# Designing a minibinder for a phospholipid scramblase

The target is phospholipid scramblase from *Folsomia candida*.

Target sequence: MSSNGIPMQPISQQPGVVYPQQQQMSFVLQVPAHHLQVLDGLGSYYIKRSGQTTRYASDSNNHQIFSYSEQVLVNNQYARAASMMFIDNNGTEFISVDLDFSGGKIRSGNMQLGVLNPVNNFCPCFGMQTLQVNSSTGGGSVTLKPGKVPCGGCCFFACCCGGSASYNVIINGEKVGSMGHDGDGGSPMVTFPPSLDPRLKGIIVVLSFMLFNTYW

Starting binder: SSLAYFNLLRILNSYDPKKMSKKEKEAVAAGIRKIAKKQEKLEGDDATDQDKQLIAIIEEMIEEFLNVQ

The predicted pose of the binder on its target:
């Protein structure tokens, strides 16, 4: 392959002055002008907490891959909107999410990645839910669905029985990845194919932080 | 986490209490309270003012949910 994998020169950002090329040269040449380069080649990450409010994704050596922040918009007795932001190690917001009670919109820069579907199949006994995003860039829908869960926990709602508490990452009806505690009781881990379209990885990142940042 | 509590509000709002029995509404309310209490315990003394505000909002909305005929 003549694809180099080499760090590439950063794109100049200053008109008339030819040196704001201080960014690292790690972008892939054929990647569209979106901010998802942090996800290129990524196949797994752990969801970590630092202090009261800081969340981030790390590799297996606890090196940060990107950070996460959230905001809920509250006025008196109303909380009807929230946002999520994902920021790479260069300080670039590569994903933003606008949420309300009916769903959400997931974007990378000006590109919409998908629309979060309304809550479905909530299981109160185990705090588990199926989350689904309709991709806006092709590839159909991305679903995070609980694996099997122990029977006998919930008597009024359809719940999975007899399985682990992990989640399956499903694209077009096929499992492509997973998320959950891997059995050592550590931080939640998310896996998917390293070659998966980064726009679909971005959707998985959002859903993983909705699920595990909430309940871990 | 403020998003954790917001997600419970999203979940509660996904149900139509007019189409549910009293027993069904009580199960949903109990489940949401259980998850909120678990989250509150995980946060401990580190809960922000917004977290506390959201917990109060959740409880108010649960009371309204249970009282729908």
């Amino acid at each position: 392959m003549s694809s180099n994998g080499i760090p590439m020169q950063p794109i100049s950002q200053q008109p008339g002055v030819v040196y704001p090329q201080q960014q690292q040269m790690s972008f892939v040449l054929q990647v569209p002008a979106h901010h998802l380069q942090v996800l290129d080649g990524l196949g797994s990450y752990y969801i970590k907490r630092s202090g009261q409010t800081t969340r981030y994704a790390s590799d297996s050596n606890n090196h940060q891959i990107f950070s996460y922040s959230e905001q809920v918009l509250v006025n008196n007795q109303y909380a009807r909107a929230a946002s999520m932001m994902f920021i790479d190690n260069n300080g670039t917001e590569f994903i933003s999410v606008d949420l309300d009670f009916s769903g959400g919109k997931i974007r990378s820069g000006n590109m919409q990645l998908g629309v979060l579907n309304p809550v479905n199949n909530f299981c109160p006994c185990f705090g588990m839910q199926t989350l689904q995003v309709n991709s806006s860039t092709g590839g159909g829908s991305v679903t995070l669905k609980p694996g099997k869960v122990p029977c006998g926990g919930c008597c009024f709602f359809a719940c999975c029985c007899g399985g682990s508490a992990s989640y399956n990452v499903i694209i077009n009806g096929e499992k492509v990845g997973s998320m959950g505690h891997d059995g050592d009781g550590g931080s939640p881990m998310v896996t998917f194919p390293p070659s998966l379209d980064p726009r679909l990885k971005g959707i998985i990142v959002v859903l993983s932080f909705m699920l595990f940042n909430t309940y871990w | 986490s403020s998003l954790a509590y917001f997600n419970l509000l999203r979940i509660l709002n996904s149900y139509d209490p007019k189409k549910m029995s009293k027993k069904e509404k009580e199960a949903v309310a109990a489940g949401i309270r259980k998850i909120a209490k678990k989250q509150e315990k995980l946060e401990g003394d580190d809960a922000t003012d917004q977290d506390k505000q959201l917990i109060a909002i959740i409880e108010e909305m649960i009371e309204e949910f249970l009282n729908v005929q």

All structures and effects described here are unverified predictions from a structural model, not measurements.

## Helix 1 and its surroundings

What is the expected binding outcome of the binder changes L3Q/F6R/Q50E/L54F, with the starting design as the reference? Greatly diminished binding is predicted. In the reference, binder Phe6 sits among target Val72, Ala79, Ala81, Ala82, Leu99 and Phe101. Binder Leu3 lies against target Glu70 and Met84, while binder Gln50 and Leu54 cover target Val72 and Val74. The variant cannot be placed reliably. Charged arginine in a largely nonpolar pocket is a plausible cause, although no change is tested alone.

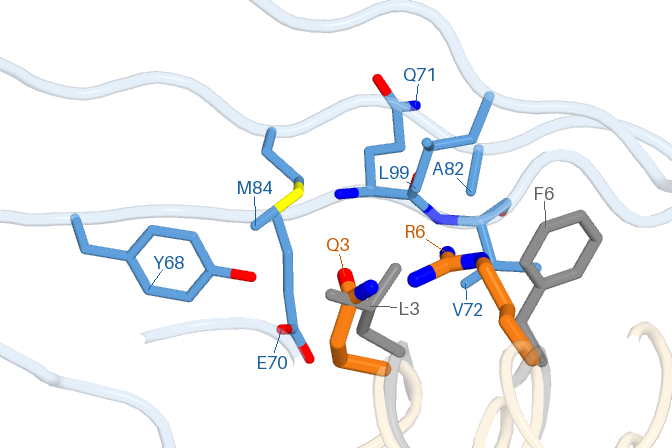
F6R and L3Q, laid onto the earlier design's pose near target Glu70, Val72, Met84 and Leu99, with old side chains gray, new ones orange and target residues blue. Throughout, dashed lines are the polar contacts of just the one model drawn; the text follows the consensus of the predictions, so the two can differ.

Assuming R10M/L42R/I55R were built, would it be expected to beat the reference at binding? Most likely, yes, and it becomes the new reference. Binder Arg10 hydrogen-bonds to the backbone of target Asp100, whereas nonpolar methionine rests against target Phe101 and Gly103. On helix 2, binder Arg42 turns leucine's glancing contact into a hydrogen bond to the backbone of target Trp216, despite the like charges of target Arg49 and Arg55 nearby. Binder position 55 makes no lasting contact. Binder Ser2, Asn7 and Gln39 also gain hydrogen bonds, so the benefit may be widely spread.

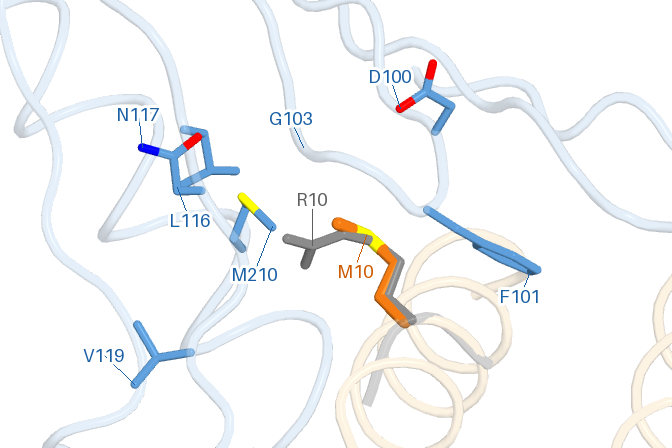
R10M beside target Asp100, Phe101, Gly103 and Val119.

Verdict on S1H/L3Q/N7H/E43Q? Predicted to be strongly detrimental. In the reference, binder Ser1 and the Leu3 backbone hydrogen-bond to target Glu70, and binder Asn7 bonds to target Thr214 and the Met210 backbone. Binder Glu43 only grazes target Gln52. No dependable pose emerges, so disruption of the helix 1 contacts is only a reasonable guess.

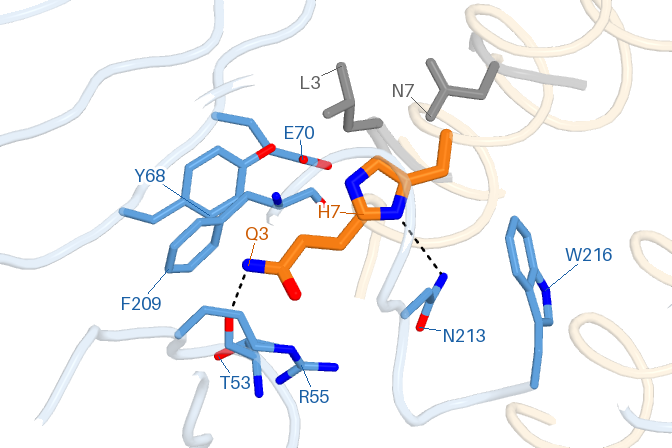
L3Q and N7H, with target Tyr68, Glu70, Phe209 and Asn213.

How is S1N/Y15V/R42A/E43D expected to bind? Far more weakly, according to the prediction. Valine loses the hydrogen bond and most of the contact between binder Tyr15 and target Phe122, and alanine cannot reproduce the bond from binder Arg42 to target Trp216. Binder residue 1 switches from target Glu70 to Asn213, while binder residue 43 stays marginal. Binder Ser2 and Gln39 lose hydrogen bonds too, suggesting a general loosening.

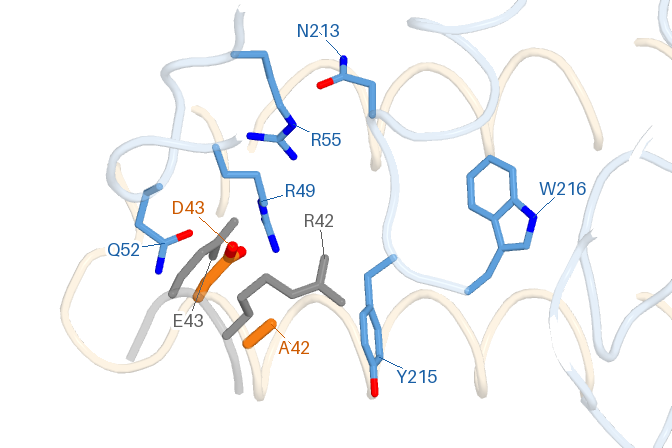
R42A and E43D near target Arg49, Gln52, Arg55 and Trp216.

Would F6N/Y15W/G31I/A47N, if built, outdo the reference? Probably not; it is predicted to fall far short. The model finds no convincing placement. Binder Gly31 and Ala47 have little contact to lose, but binder Tyr15 engages target Phe122, and binder Phe6 fills the pocket beside target Leu99. Small, polar asparagine would plausibly leave that pocket underfilled, though added bulk elsewhere may also hurt.

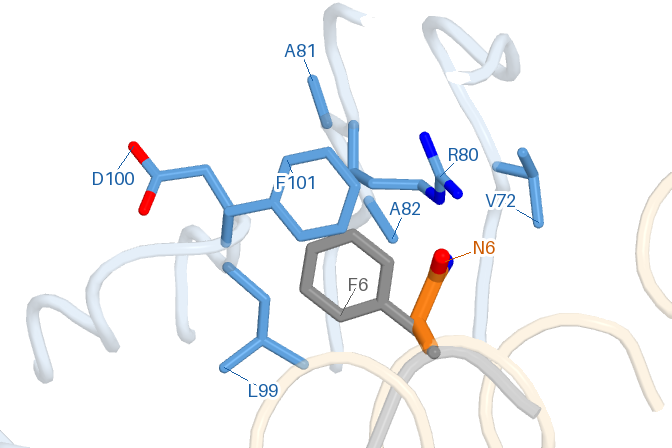
F6N among target Val72, Ala82, Leu99 and Phe101.

## The amino terminus and helix 2

What is the verdict on S2P/E40A/A56K? Neutral in the prediction, so the reference stays. Proline lacks the backbone NH and hydroxyl of binder Ser2 and gives up its hydrogen bonds to target Glu70, but still rests on target Val72. Those bonds appear dispensable, perhaps because proline suits the start of a helix. Binder positions 40 and 56 make no persistent contact either way.

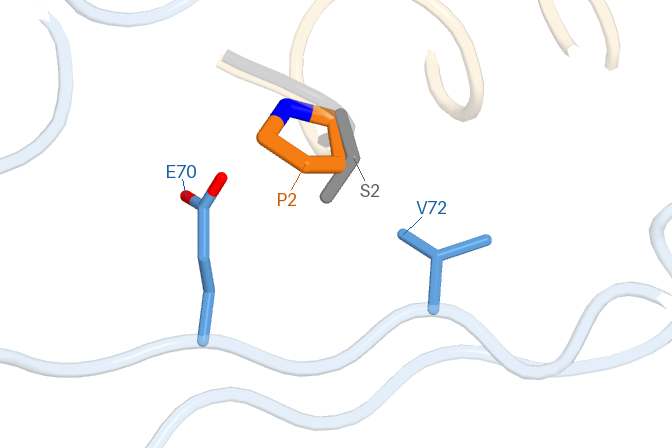
S2P beside target Glu70 and Val72.

What is L8E/I32K/K38R predicted to do to binding? Probably diminish it severely. Binder Leu8 and Lys38 only brush target Thr214 and Tyr215, respectively, and binder Ile32 has no stable contact, so the contacts do not explain why the variant lacks a reliable pose. Replacing nonpolar side chains with charges may disturb how the binder's own helices fit together.

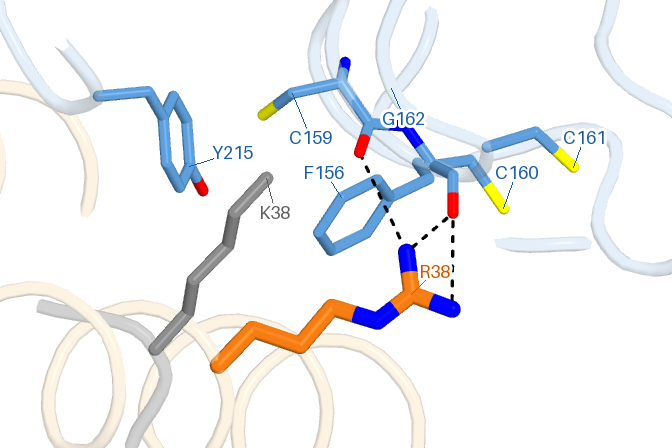
K38R, with target Phe156, Cys160 and Tyr215.

If S1D/I32S/L54M were made, would it be expected to beat the reference? Probably not; it is predicted to trail badly. Its placement is uncertain, leaving only the old contacts as clues. Aspartate puts a negative charge where binder Ser1 bonds to negative target Glu70, and methionine alters the fit of binder Leu54 against target Val72 and Val74. Either could hurt, as could losing nonpolar bulk at binder position 32.

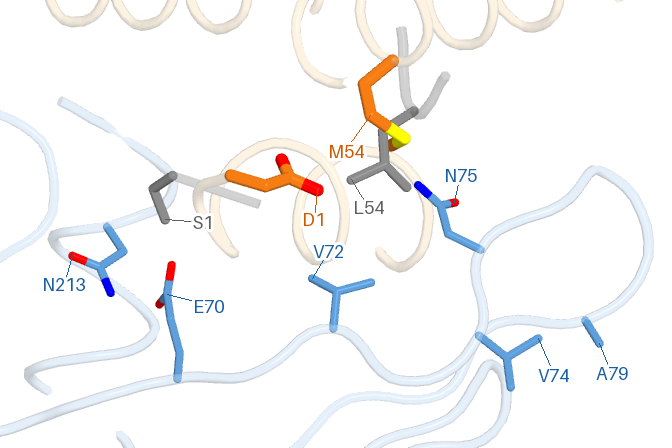
L54M and S1D, with target Glu70, Val72 and Val74.

Verdict on A4Q/Q39L/R42N? Detrimental, as modelled. Binder Gln4 gains contact with target Asn213, but leucine cannot make the side-chain hydrogen bonds from binder Gln39 to the backbone of target Asn213 and Thr214. Binder Asn42, shorter than arginine, scarcely reaches target Trp216. This stretch of target backbone seems to favor long hydrogen-bond donors.

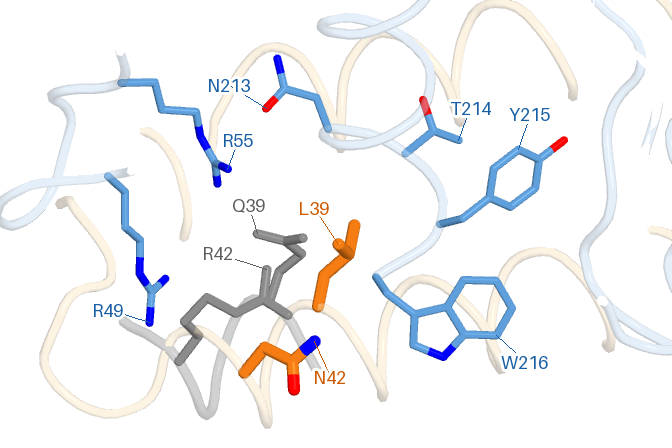
R42N and Q39L near target Asn213, Thr214 and Trp216.

## Helix 3 and the ends of helix 1

What binding outcome is expected for S14L/Q50M/D51I? Probably a large loss. Binder Leu14 keeps serine's contact with target Val119 and adds Pro118. On helix 3, however, methionine loses the hydrogen bond from binder Gln50 to the target Val72 backbone and touches only Val74. Binder position 51 remains uninvolved, while binder Gln39 loses its bond to target Asn213. The added nonpolar contact apparently cannot repay these losses.

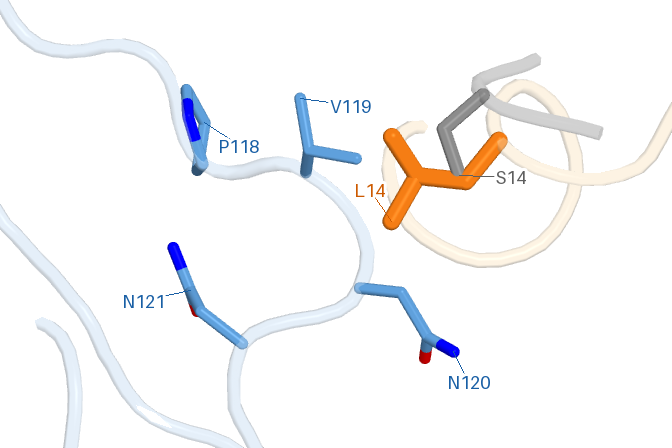
S14L beside target Pro118, Val119 and Asn120.

Assuming L3Y/F6R/D46T were built, would it surpass the reference? Probably not; it is expected to fall short by a wide margin. The changes alter binder Leu3 against target Met84, binder Phe6 in its pocket, and binder Asp46 against target Gln52. As in the earlier variant containing F6R, no trustworthy pose results. This fits a pocket that disfavors charge, but both variants also replace binder Leu3.

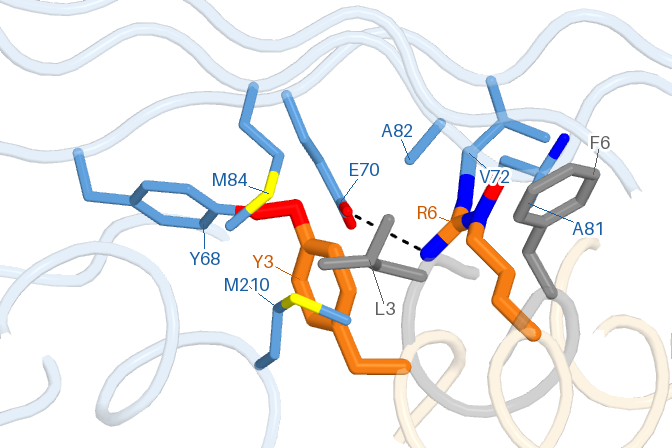
F6R and L3Y near target Glu70, Val72, Ala82 and Met84.

And the verdict on S2P/E40A/D51E/I58V? Predicted to be beneficial, making this the new reference. Binder Pro2 again keeps contact with target Val72 while surrendering the bonds to Glu70, and the other changed positions have no sustained target contact. Binder Ile35 gains target Gly127, and binder Tyr15 eases away from target Phe122. Since S2P/E40A is neutral alongside A56K, the difference presumably lies in D51E, I58V or keeping binder Ala56. The contacts offer no clear explanation.

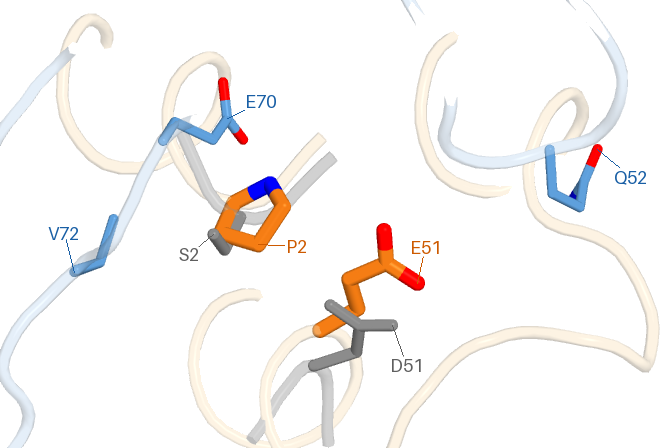
S2P and D51E, with target Gln52, Glu70 and Val72.

## The contact face of helix 1 and the following loop

What is the expected effect of P2V/N7Y/K38R/L54V? Much weaker binding is predicted. Binder Asn7 hydrogen-bonds to target Gln129 and Thr214; tyrosine trades those bonds for packing against target Leu131, Met210 and Thr214. Shortening binder Leu54 leaves it only skimming target Val72 and Val74, and binder Arg38 finds no steady partner. Binder Val2 restores a backbone bond to target Glu70, seemingly too little to compensate.

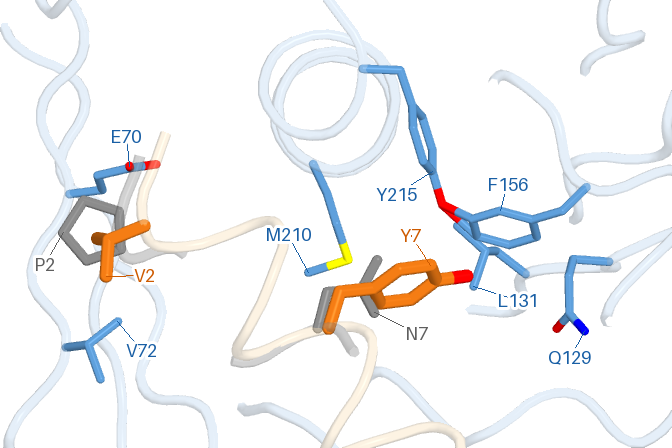
N7Y and P2V, with target Glu70, Val72, Gln129, Leu131 and Met210.

Would N7L/L8Q/G31Q beat the reference if it were made? Probably not; as modelled, it lags far behind. Leucine is close in size to binder Asn7 and touches target Met210, but cannot bond to target Gln129 or Thr214. The glutamines lose the faint contacts of binder Leu8 and Gly31, and the whole binder shifts. Together with the previous variant, this suggests that the hydrogen bonds of binder Asn7 help position helix 1.

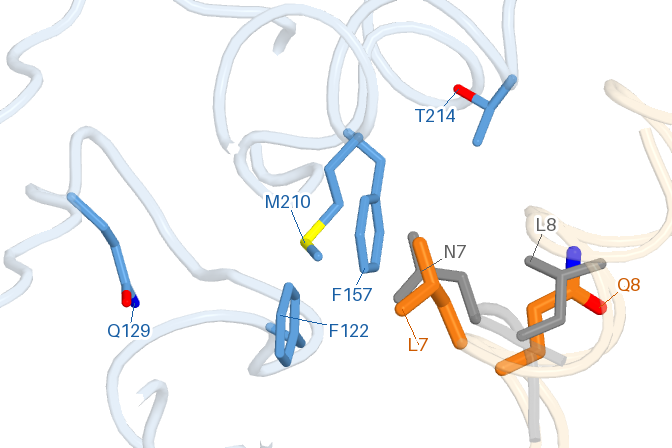
N7L and L8Q near target Gln129, Met210 and Thr214.

Verdict on S1N/F6S/S14A/I32A? Computed to be highly detrimental, with no well-defined pose. In the reference, binder Ser1 and Ser14 hydrogen-bond to target Glu70 and the Val119 backbone, respectively, and binder Ile32 now touches target Phe122. Serine is also far too small to replace binder Phe6 in its pocket. Any of these changes could contribute, but the result again fits an anchoring role for that ring.

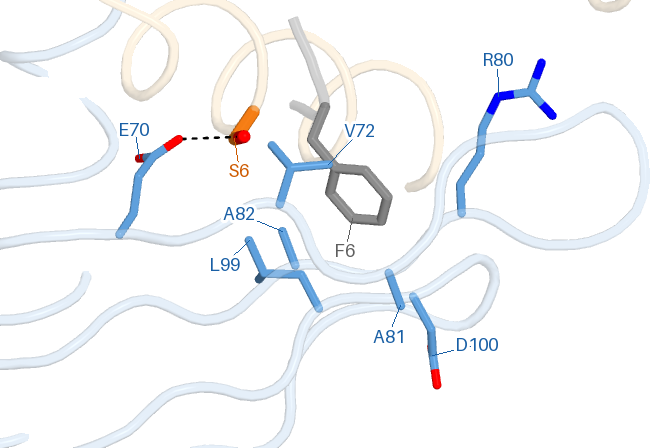
F6S among target Val72, Ala81, Ala82 and Leu99.

What is I11V/Y15L/G31V expected to do to binding? Probably leave it about unchanged, so the reference is kept. Trimming binder Ile11 preserves contact with target Phe122 but loses Val119 and Gln129, and binder Leu15 drops tyrosine's slight contacts. In return, binder Val31 settles against target Phe122 and Pro124, which glycine hardly reaches. Binder Ser1 and Lys38 also add hydrogen bonds, so gains and losses may cancel.

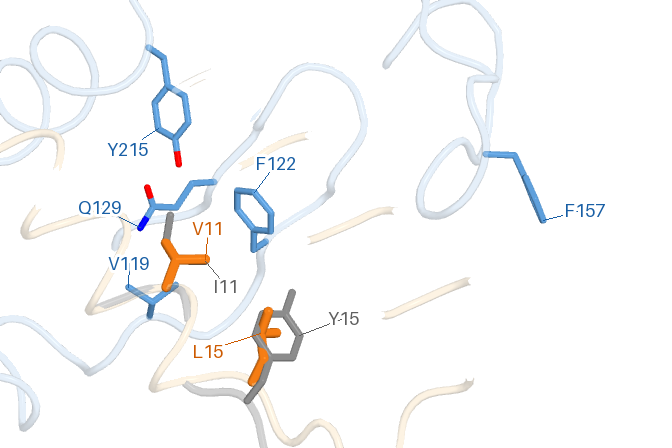
I11V and Y15L, with target Val119, Phe122, Gln129 and Phe157.

If built, would L3M/A4L/S14D/Q53R be expected to outperform the reference? Probably not; its predicted binding is much weaker. Binder residue 3 keeps its bond to target Glu70 but moves from target Met84 and Met210 to Ala82 and Leu99. Binder residue 14 leaves target Val119 for Pro118 and Asn120. Binder Leu4 leans on target Thr214, and binder Arg53 retains target Val74. Contacts remain plentiful, so the cost may lie in their rearrangement, including the lost bond from binder Asn7 to target Gln129.

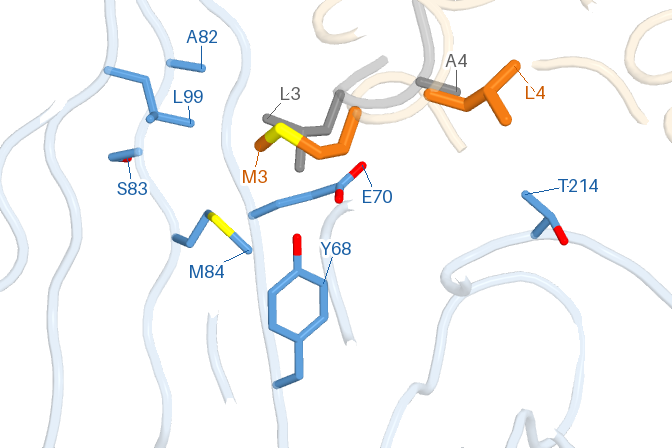
L3M and A4L near target Glu70, Ala82, Met84, Leu99 and Thr214.

What is the verdict on A4H/Y15W/K23L? Detrimental in the model. Binder His4 gains hydrogen bonds to the backbone of target Asn213 and Thr214, and binder Trp15 meets target Asn120 rather than brushing Phe122 and Phe157. However, the contact between binder Lys23 and target Phe156 disappears. Binder Asn7 also loses its bond to target Gln129, and binder Met10 and Ser14 lose packing against target Phe101 and Val119, which plausibly outweighs the gains.

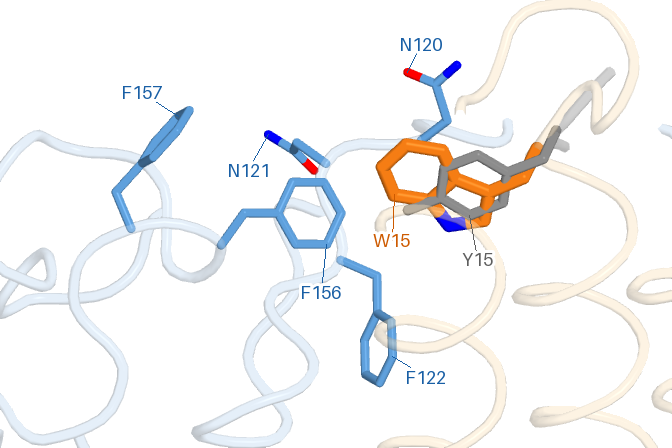
Y15W near target Asn120, Phe122 and Phe157.

## The whole interface

The best design carries R10M/L42R/I55R and S2P/E40A/D51E/I58V. It is predicted to bind far better than the start, with a confidently modelled interface.

Final binder: SPLAYFNLLMILNSYDPKKMSKKEKEAVAAGIRKIAKKQAKREGDDATDQEKQLRAIVEEMIEEFLNVQ

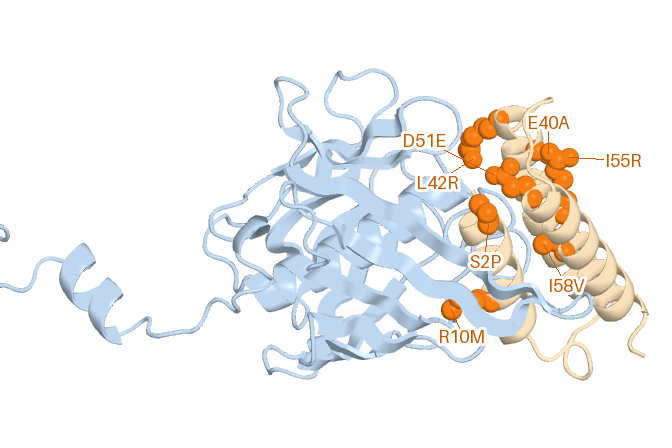
The final complex, with the target pale blue, the binder pale orange and side chains that differ from the start as orange spheres.

Because the changes come in groups, each position's preference is an inference. The predictions favor a binder anchored by nonpolar side chains: Phe6 in the pocket around target Ala82, Leu99 and Phe101, Leu3 against target Met84 and Met210, Leu54 over target Val72 and Val74, and Ile32 beside target Phe122.

Around these, they favor well-placed hydrogen bonds. The binder's small Ser1, Asn7 and Ser14 pair with target Glu70, Gln129 and Thr214, and the Val119 backbone, while its longer Arg42 and Gln50 reach the backbone of target Trp216 and Val72. Binder Gln39 also seems worth keeping, whereas positions 2 and 40 tolerate proline and alanine.

The predictions disfavor variants with polar or charged residues at binder positions 3, 6 or 32, a short side chain at position 42, or extra nonpolar bulk in place of the hydrogen bonds at positions 7 and 50.